# An antibody Fv against Variovorax glutathione peroxidase

The starting design is an antibody Fv, with heavy (HC) and light (LC) variable domains, modelled against glutathione peroxidase from Variovorax.

Target sequence: MTEETTRPPLPDHLSTDARSPHHVAAVFEFPIGIRFNGKERLDVEEYCISEGWIKVPAGKAVDRKGYPLLLKLKGTVEAYYR

Starting design: VH: QVQLQESGPGLVKPSETLSLTCTVSGFSSDDYPSHWVRQAPGKGLEWLGVIEHDESTTYNTPFTSRLTISVDTSKNQFSLKLSSVTAADTAVYYCARSGYTQFAHWGQGTLVTVSS VL: EIVLTQSPDFQSVTPKEKVTITCRASQLVSSRLHWYQQKPDQSPKLLIKHAASLQSGIPSRFSGSGSGTDFTLTINSLEAEDAATYYCQQGFTGTRTFGQGTKLEIK

Here is the predicted structure of the unmutated complex.
């Protein structure tokens, strides 16, 4: 019955990984922007605004299961719908 | 709710320029990245390019010399121009808008035939 | 350029069977791999986003798995309405690429 016609609030902590408890599928229906230290980044896989970090792929590195290894970068995080 | 509608000529002669417009209605936003995707009859989906909200463009490599995507925010429209067309450019052309990285909204598609 | 290779290209299946379609990326695409269903004369329809996240309104018999370069779409207990062509799509960089498609037909 219900279709999501309004944009839900972006969470403080968000991950693109569907296995993560921080994956909120509904927000990904909309164009999300993430600024890190004032600059937009397109490679963000996870962020936490209150703790002040993002996670991005470590180049082409993967773990033994083929999942990307991620680097945690500390700084100022803004998330918004573009 | 966002709606997209392609419009333009259904027939284009070889060596001429294919020109299409996508009209966006519904949910107010020129914030969505705007894409063109095509599908030749009986073939798969082929991404052509995107125009971002800051009007920067990225084109799929085979099309970089022939493709122009532009936006007219006052009309809630974006356009595709593909120059020097051949029969290989015959396809259904879709406009689409992306969510984060997937295509959340699609037009219904319009067939463009390249023929003498 | 990131190339997505699907397997199989075509499959004829019986209702209620389990169907598995694979998508292999030529480079790492992380979890930014999405699946679409396209029925004849229709626009593509998003099924699965971010490898495994089911789109709202899509039946739970559809699921996705994988990360990095190897991905799978599974239809658990196929229904007649699932006859369609299925595409994977990557969104890892500023470009987008589709797999070549997998056509499913019902016996």
């Amino acid at each position: 019955m219900t279709e999501e016609t309004t944009r839900p609030p972006l969470p403080d902590h968000l991950s693109t990984d569907a296995r993560s408890p921080h994956h909120v599928a509904a927000v990904f229906e909309f164009p999300i922007g993430i600024r890190f230290n004032g600059k937009e980044r397109l490679d963000v896989e996870e962020y936490c605004i209150s703790e002040g970090w993002i996670k991005v792929p470590a180049g082409k590195a993967v773990d033994r299961k083929g999942y990307p290894l991620l680097l945690k970068l500390k700084g100022t995080v803004e998330a918004y719908y573009r | 709710q966002v709606q997209l509608q392609e419009s333009g000529p259904g027939l284009v002669k070889p060596s001429e320029t294919l020109s299409l417009t996508c009209t966006v209605s519904g949910f107010s936003s020129d914030d969505y990245p705007s894409h063109w995707v095509r599908q030749a009859p009986g073939k798969g989906l082929e991404w052509l390019g995107v125009i971002e909200h800051d009007e920067s463009t990225t084109y799929n490599t085979p099309f970089t010399s022939r493709l122009t995507i532009s936006v007219d925010t006052s009309k809630n429209q974006f356009s595709l121009k593909l120059s020097s067309v051949t029969a290989a450019d015959t396809a259904v052309y879709y406009c689409a808008r992306s969510g984060y990285t997937q295509f959340a909204h699609w037009g219904q598609g319009t067939l463009v035939t390249v023929s003498s | 350029e990131i190339v997505l290779t699907q397997s199989p290209d075509f499959q004829s299946v019986t209702p209620k069977e389990k169907v598995t379609i694979t998508c292999r990326a030529s480079q790492l695409v992380s979890s930014r791999l999405h699946w679409y269903q396209q029925k004849p004369d229709q626009s593509p329809k998003l099924l699965i986003k971010h490898a495994a996240s089911l789109q709202s309104g899509i039946p739970s018999r559809f699921s996705g798995s994988g990360s990095g370069t190897d991905f799978t779409l599974t239809i658990n207990s196929l229904e007649a309405e699932d006859a369609a062509t299925y595409y994977c799509q990557q969104g890892f960089t500023g470009t987008r690429t589709f797999g070549q498609g997998t056509k499913l037909e019902i016996k």

All structures and outcomes here are computed, not measured. Numbering is sequential along each chain. Binder residues carry HC or LC, and unprefixed residues belong to the target.

In CDR-H3, HC Y100 lies against F28 and I32 and forms backbone hydrogen bonds with F28 and F30. HC Y32 and HC P33 rest on P31, while HC E52 forms a salt bridge with R82. In CDR-L1, LC R32 pairs with E45, leans on D43 and hydrogen-bonds to the backbone of L42 and V44.

Each round makes a replacement in the parent, the best design so far.

## Round 1: HC G99W

Judged against the parent, HC G99W confers greatly diminished predicted binding. This CDR-H3 glycine grazes F28, E29, F30 and P31. With tryptophan, the complex cannot be modelled reliably, perhaps because the ring has no room.

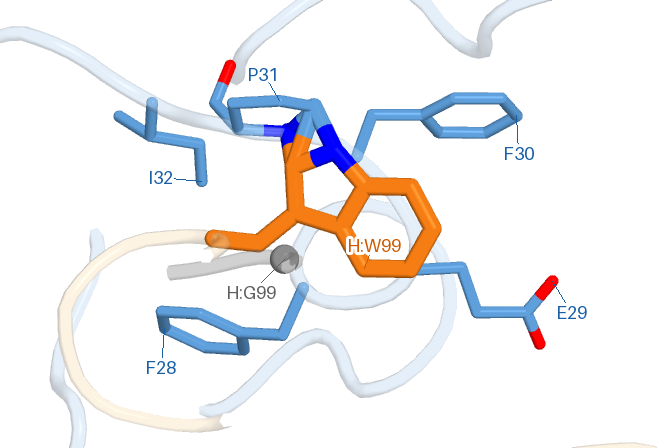
HC G99W near F28 to I32, with the old side chain gray, the new one orange and target residues blue. The close-ups each come from a single predicted structure, whose polar contacts are dashed; only those that persist from model to model count as bonds in the text.

## Round 2: HC G99P

HC G99P is expected to weaken binding severely. The glycine's close approach to F28 through P31 gives way to an uncertain placement. Proline adds bulk and restricts the backbone, either of which could distort the loop.

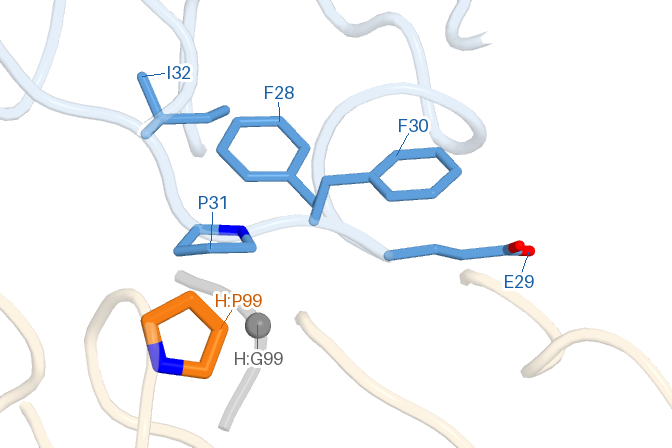
HC G99P beside target F28 to I32.

## Round 3: LC R32E

The target is predicted to associate far less readily with the LC R32E variant, which finds no dependable binding position. Arginine complements E45 and the backbone carbonyls of L42 and V44, a site likely to repel glutamate.

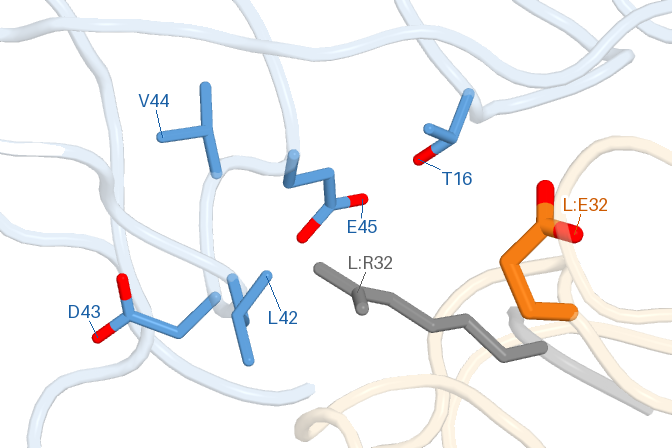
LC R32E with target T16 and L42 to E45.

## Round 4: HC G99E

With HC G99E, the target is expected to find the binder a much looser partner. No reliable complex emerges. Where glycine skims the surface, glutamate may crowd it, and may also repel E29.

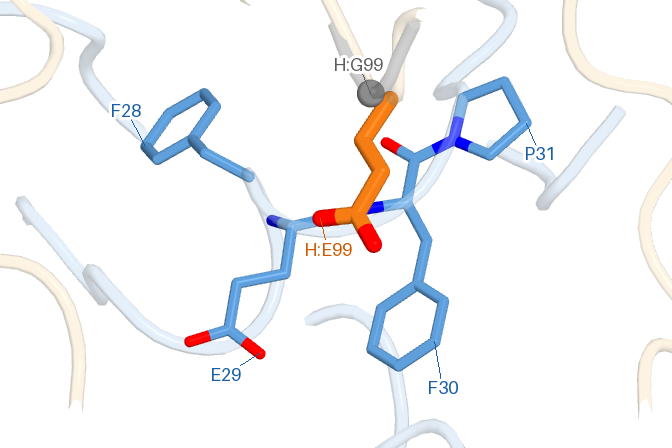
HC G99E laid onto the parent's pose, with target F28 to P31.

## Round 5: LC R32K

Per the model, LC R32K probably leaves recognition of the target intact. Lysine keeps the E45 salt bridge and the hydrogen bonds to L42 and V44, though not the D43 contact. A positive hydrogen-bond donor appears sufficient. With no clear gain, the parent keeps arginine.

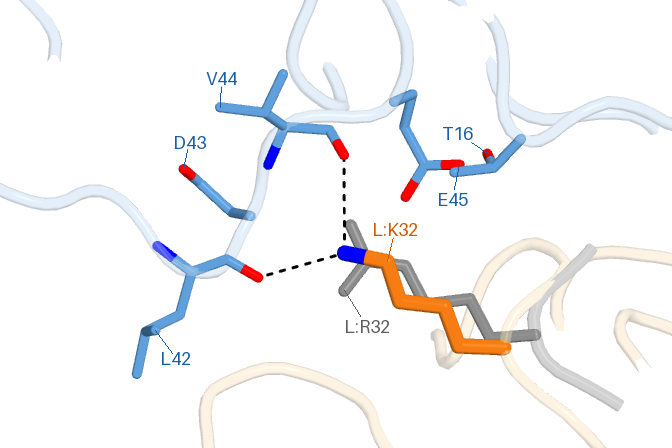
LC R32K with target T16 and L42 to E45.

## Round 6: HC G99M

The model says HC G99M greatly weakens the interface. Methionine is flexible and uncharged, yet the variant cannot be placed with confidence. This suggests that glycine's position beside F28 through P31 is constrained by space or backbone shape.

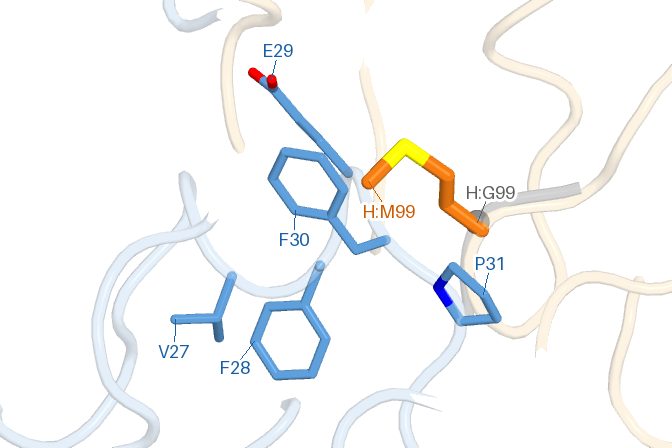
HC G99M laid onto the parent's pose, with target V27 to P31.

## Round 7: LC S30K

Compared with the parent, LC S30K confers diminished predicted binding. This CDR-L1 serine hydrogen-bonds to E45. Lysine might seem a natural partner for that acid, but the variant's placement is uncertain. Its length, or its charge so near LC R32, may be unsuitable.

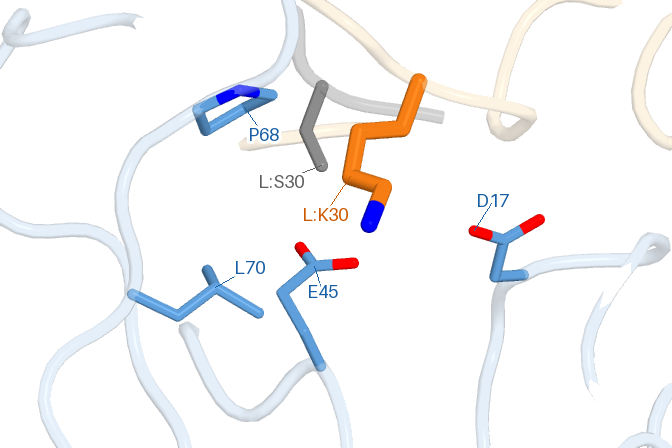
LC S30K with target D17, E45, P68 and L70.

## Round 8: HC G99H

HC G99H is expected to weaken binding sharply. The modelled complex is too uncertain to show new contacts, but a rigid imidazole plausibly cannot fit where glycine brushes F28 through P31.

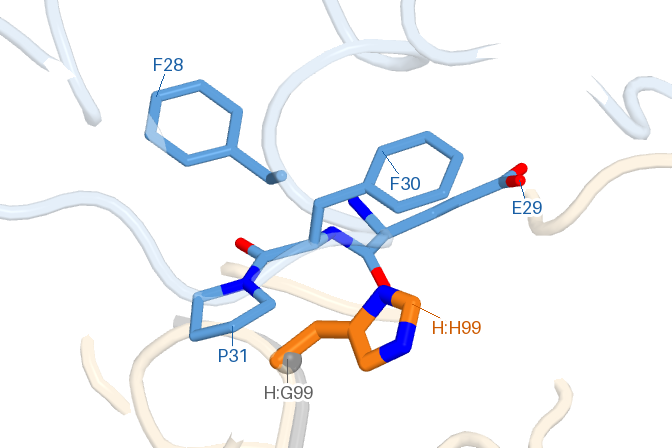
HC G99H laid onto the parent's pose, with target F28 to P31.

## Round 9: LC A52L

The target is predicted to associate far more readily with the LC A52L variant. In CDR-L2, alanine only just reaches A18, whereas leucine settles against A18 and R19. The added nonpolar contact seems to outweigh a lost hydrogen bond from LC S31 to T16. This variant becomes the parent.

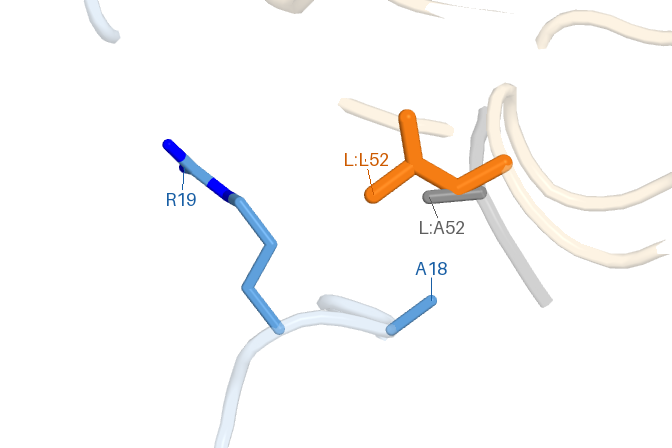
LC A52L with target A18 and R19.

## Round 10: HC S34I

With HC S34I, the target is expected to find the binder a tighter partner. Neither side chain at this CDR-H1 position steadily touches the target, but HC H53 gains a hydrogen bond to the R82 backbone. Isoleucine may act indirectly, by supporting neighbouring loops. The replacement is carried forward.

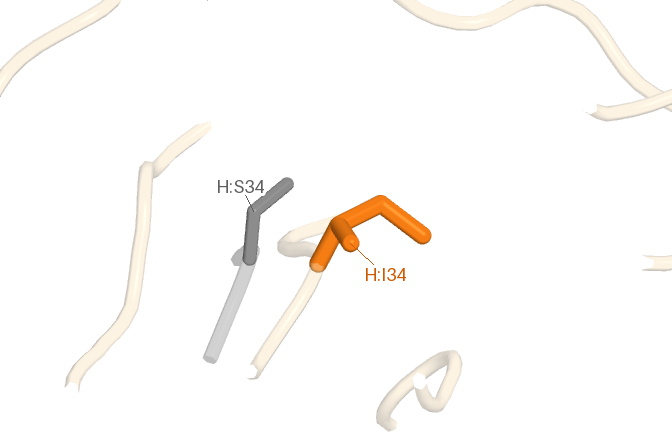
HC S34I, with no target residue near enough to draw.

## Round 11: HC Y100I

Per the model, HC Y100I probably impairs recognition severely. The parent's tyrosine lies against T16, F28 and I32, its backbone bonded to F28 and F30. Isoleucine yields no trustworthy complex, suggesting that a shorter, branched side chain cannot stand in for the broad ring.

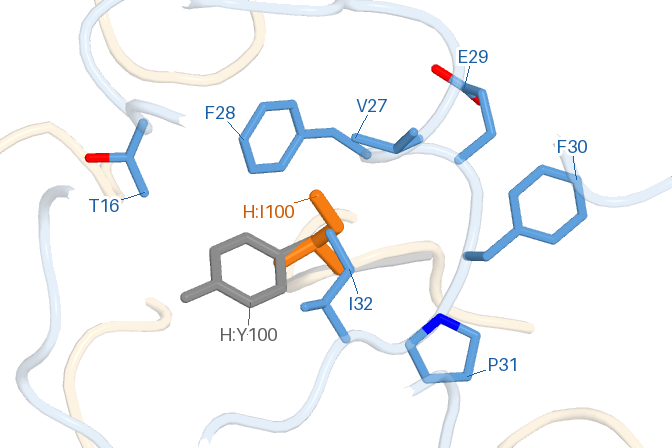
HC Y100I laid onto the parent's pose, with target T16 and V27 to I32.

## Round 12: HC G99D

The model says HC G99D weakens the interface drastically, and the binding position becomes uncertain. Even a short acid seems to intrude where glycine lightly meets F28 through P31, and nearby E29 may add repulsion.

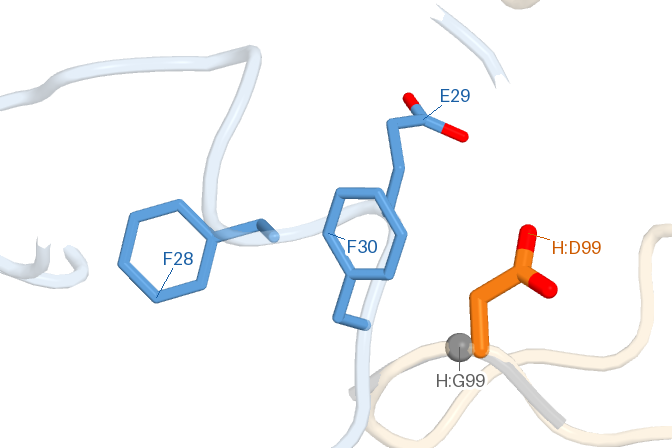
HC G99D with target F28, E29 and F30.

## Round 13: HC G99Q

Judged against the parent, HC G99Q confers greatly diminished predicted binding. Glutamine rests against E29, which glycine only grazes, but LC K49 loses its salt bridge to E29 and LC L52 loses contact with A18. Making room for the side chain apparently costs more than its new contact returns.

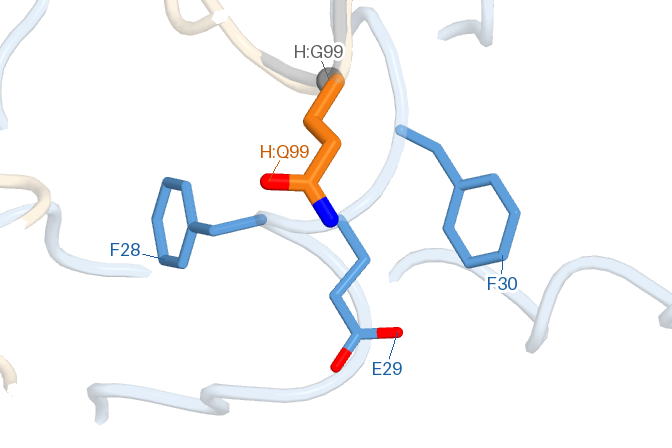
HC G99Q with target F28, E29 and F30.

## Round 14: HC G99V

HC G99V is expected to weaken binding greatly. Valine is compact and nonpolar, yet it gives no reliable complex either. The close approach to F28 through P31 seems to need glycine's tiny size or backbone freedom.

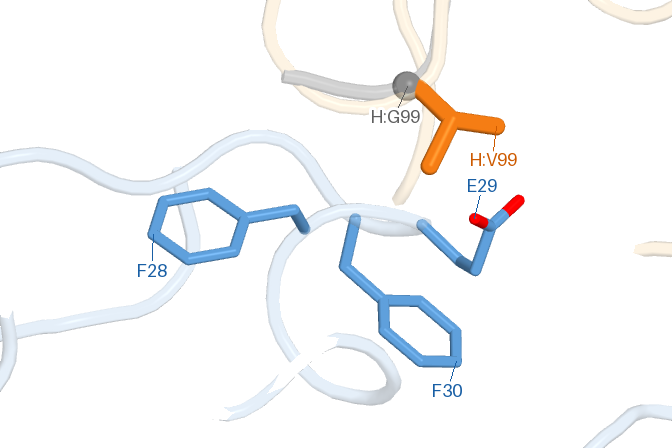
HC G99V laid onto the parent's pose, with target F28 to F30.

## Round 15: HC S98Q

The target is predicted to associate more readily with the HC S98Q variant. This CDR-H3 serine makes no steady target contact, while glutamine lightly reaches P31 and R82. Meanwhile, HC H53 loses its hydrogen bond to R82, and HC Y100 its backbone bonds to F28 and F30. These contacts do not readily explain the gain. The variant becomes the parent.

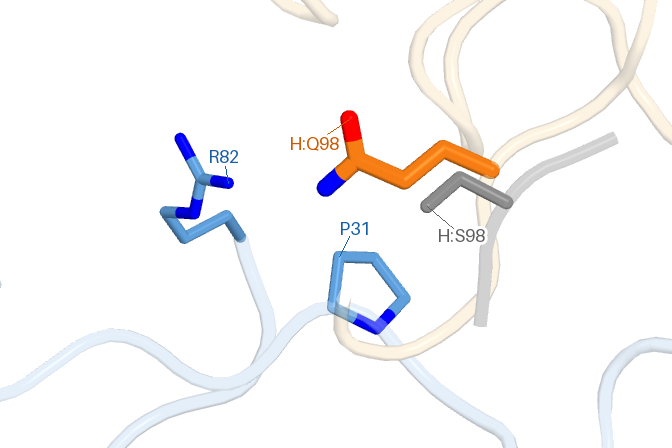
HC S98Q with target P31 and R82.

## Round 16: HC D31E

With HC D31E, the target is expected to find the binder an essentially unchanged partner. Either acid at this CDR-H1 position hydrogen-bonds to R7 through its own backbone, so the extra length probably matters little. The parent keeps aspartate.

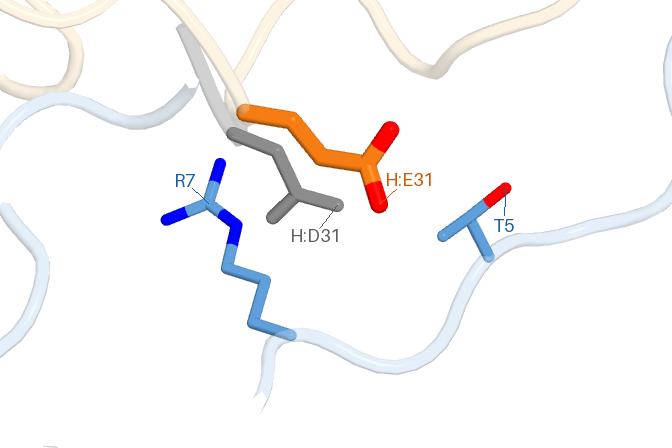
HC D31E with target T5 and R7.

## Round 17: LC R32N

Per the model, LC R32N probably impairs recognition. Asparagine keeps none of arginine's steady contacts with L42, V44 and E45. Short and neutral, it presumably forfeits the attraction without adding glutamate's repulsion, which would fit its milder penalty.

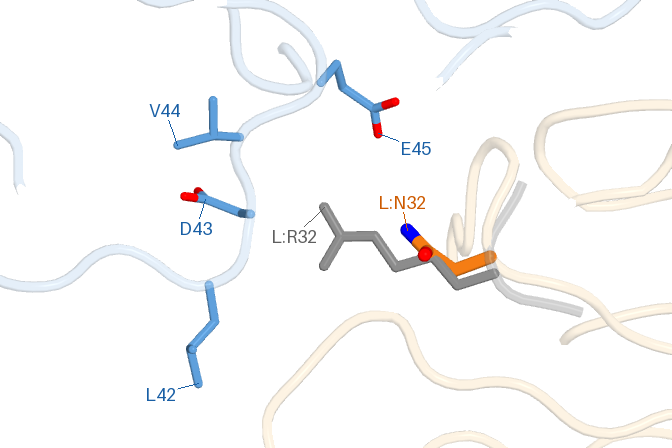
LC R32N with target L42 to E45.

## Round 18: LC S31T

The model says LC S31T leaves the interface about as strong as before. In CDR-L1, serine brushes T16 and E45, while threonine sits against Y67. The added methyl group seems to shift contacts without net benefit, so serine stays.

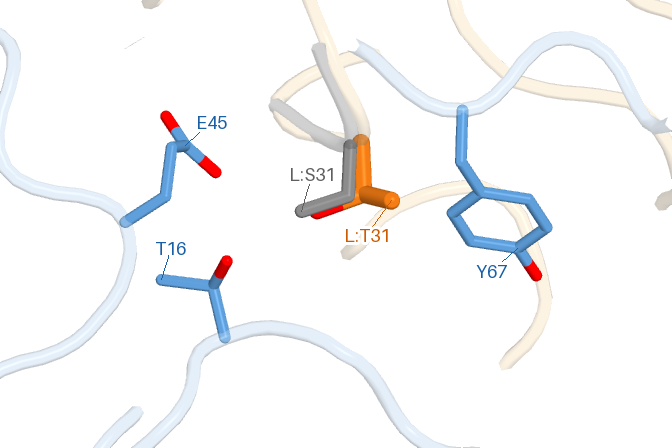
LC S31T with target T16, E45 and Y67.

## The resulting design: HC S34I + HC S98Q + LC A52L

The best design overall is: VH: QVQLQESGPGLVKPSETLSLTCTVSGFSSDDYPIHWVRQAPGKGLEWLGVIEHDESTTYNTPFTSRLTISVDTSKNQFSLKLSSVTAADTAVYYCARQGYTQFAHWGQGTLVTVSS VL: EIVLTQSPDFQSVTPKEKVTITCRASQLVSSRLHWYQQKPDQSPKLLIKHALSLQSGIPSRFSGSGSGTDFTLTINSLEAEDAATYYCQQGFTGTRTFGQGTKLEIK

It is predicted to bind far better than the start, and its interface is modelled with confidence.

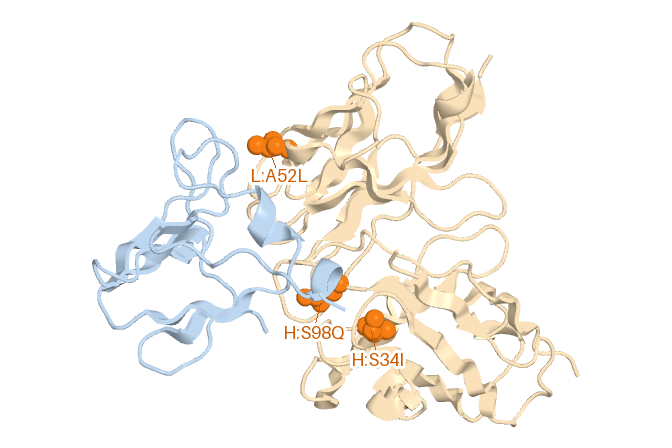
The whole final complex, with the target pale blue, the binder pale orange and the side chains of HC S34I + HC S98Q + LC A52L as orange spheres.

## What this target wants

Along F28 to I32, the predictions favor a close-fitting CDR-H3, with glycine at HC 99 and the aromatic ring of HC Y100. HC Y32, HC P33, HC Q102 and LC H50 also meet this stretch, although no round varies them.

At E45 and the adjoining backbone, the predictions favor a long, positive side chain at LC 32, either arginine or lysine. Further modelled salt bridges join HC E52 to R82, HC R97 to E4 and LC K49 to E29.

The largest predicted gain comes from the nonpolar reach of leucine at LC 52 toward A18. Isoleucine at HC 34 and glutamine at HC 98 also help, for less certain reasons. HC 31 and LC 31 tolerate the conservative replacements tried.

The predictions argue against adding a side chain at HC 99, trading the HC Y100 ring for isoleucine, placing an acidic or short neutral residue at LC 32, and putting lysine at LC 30.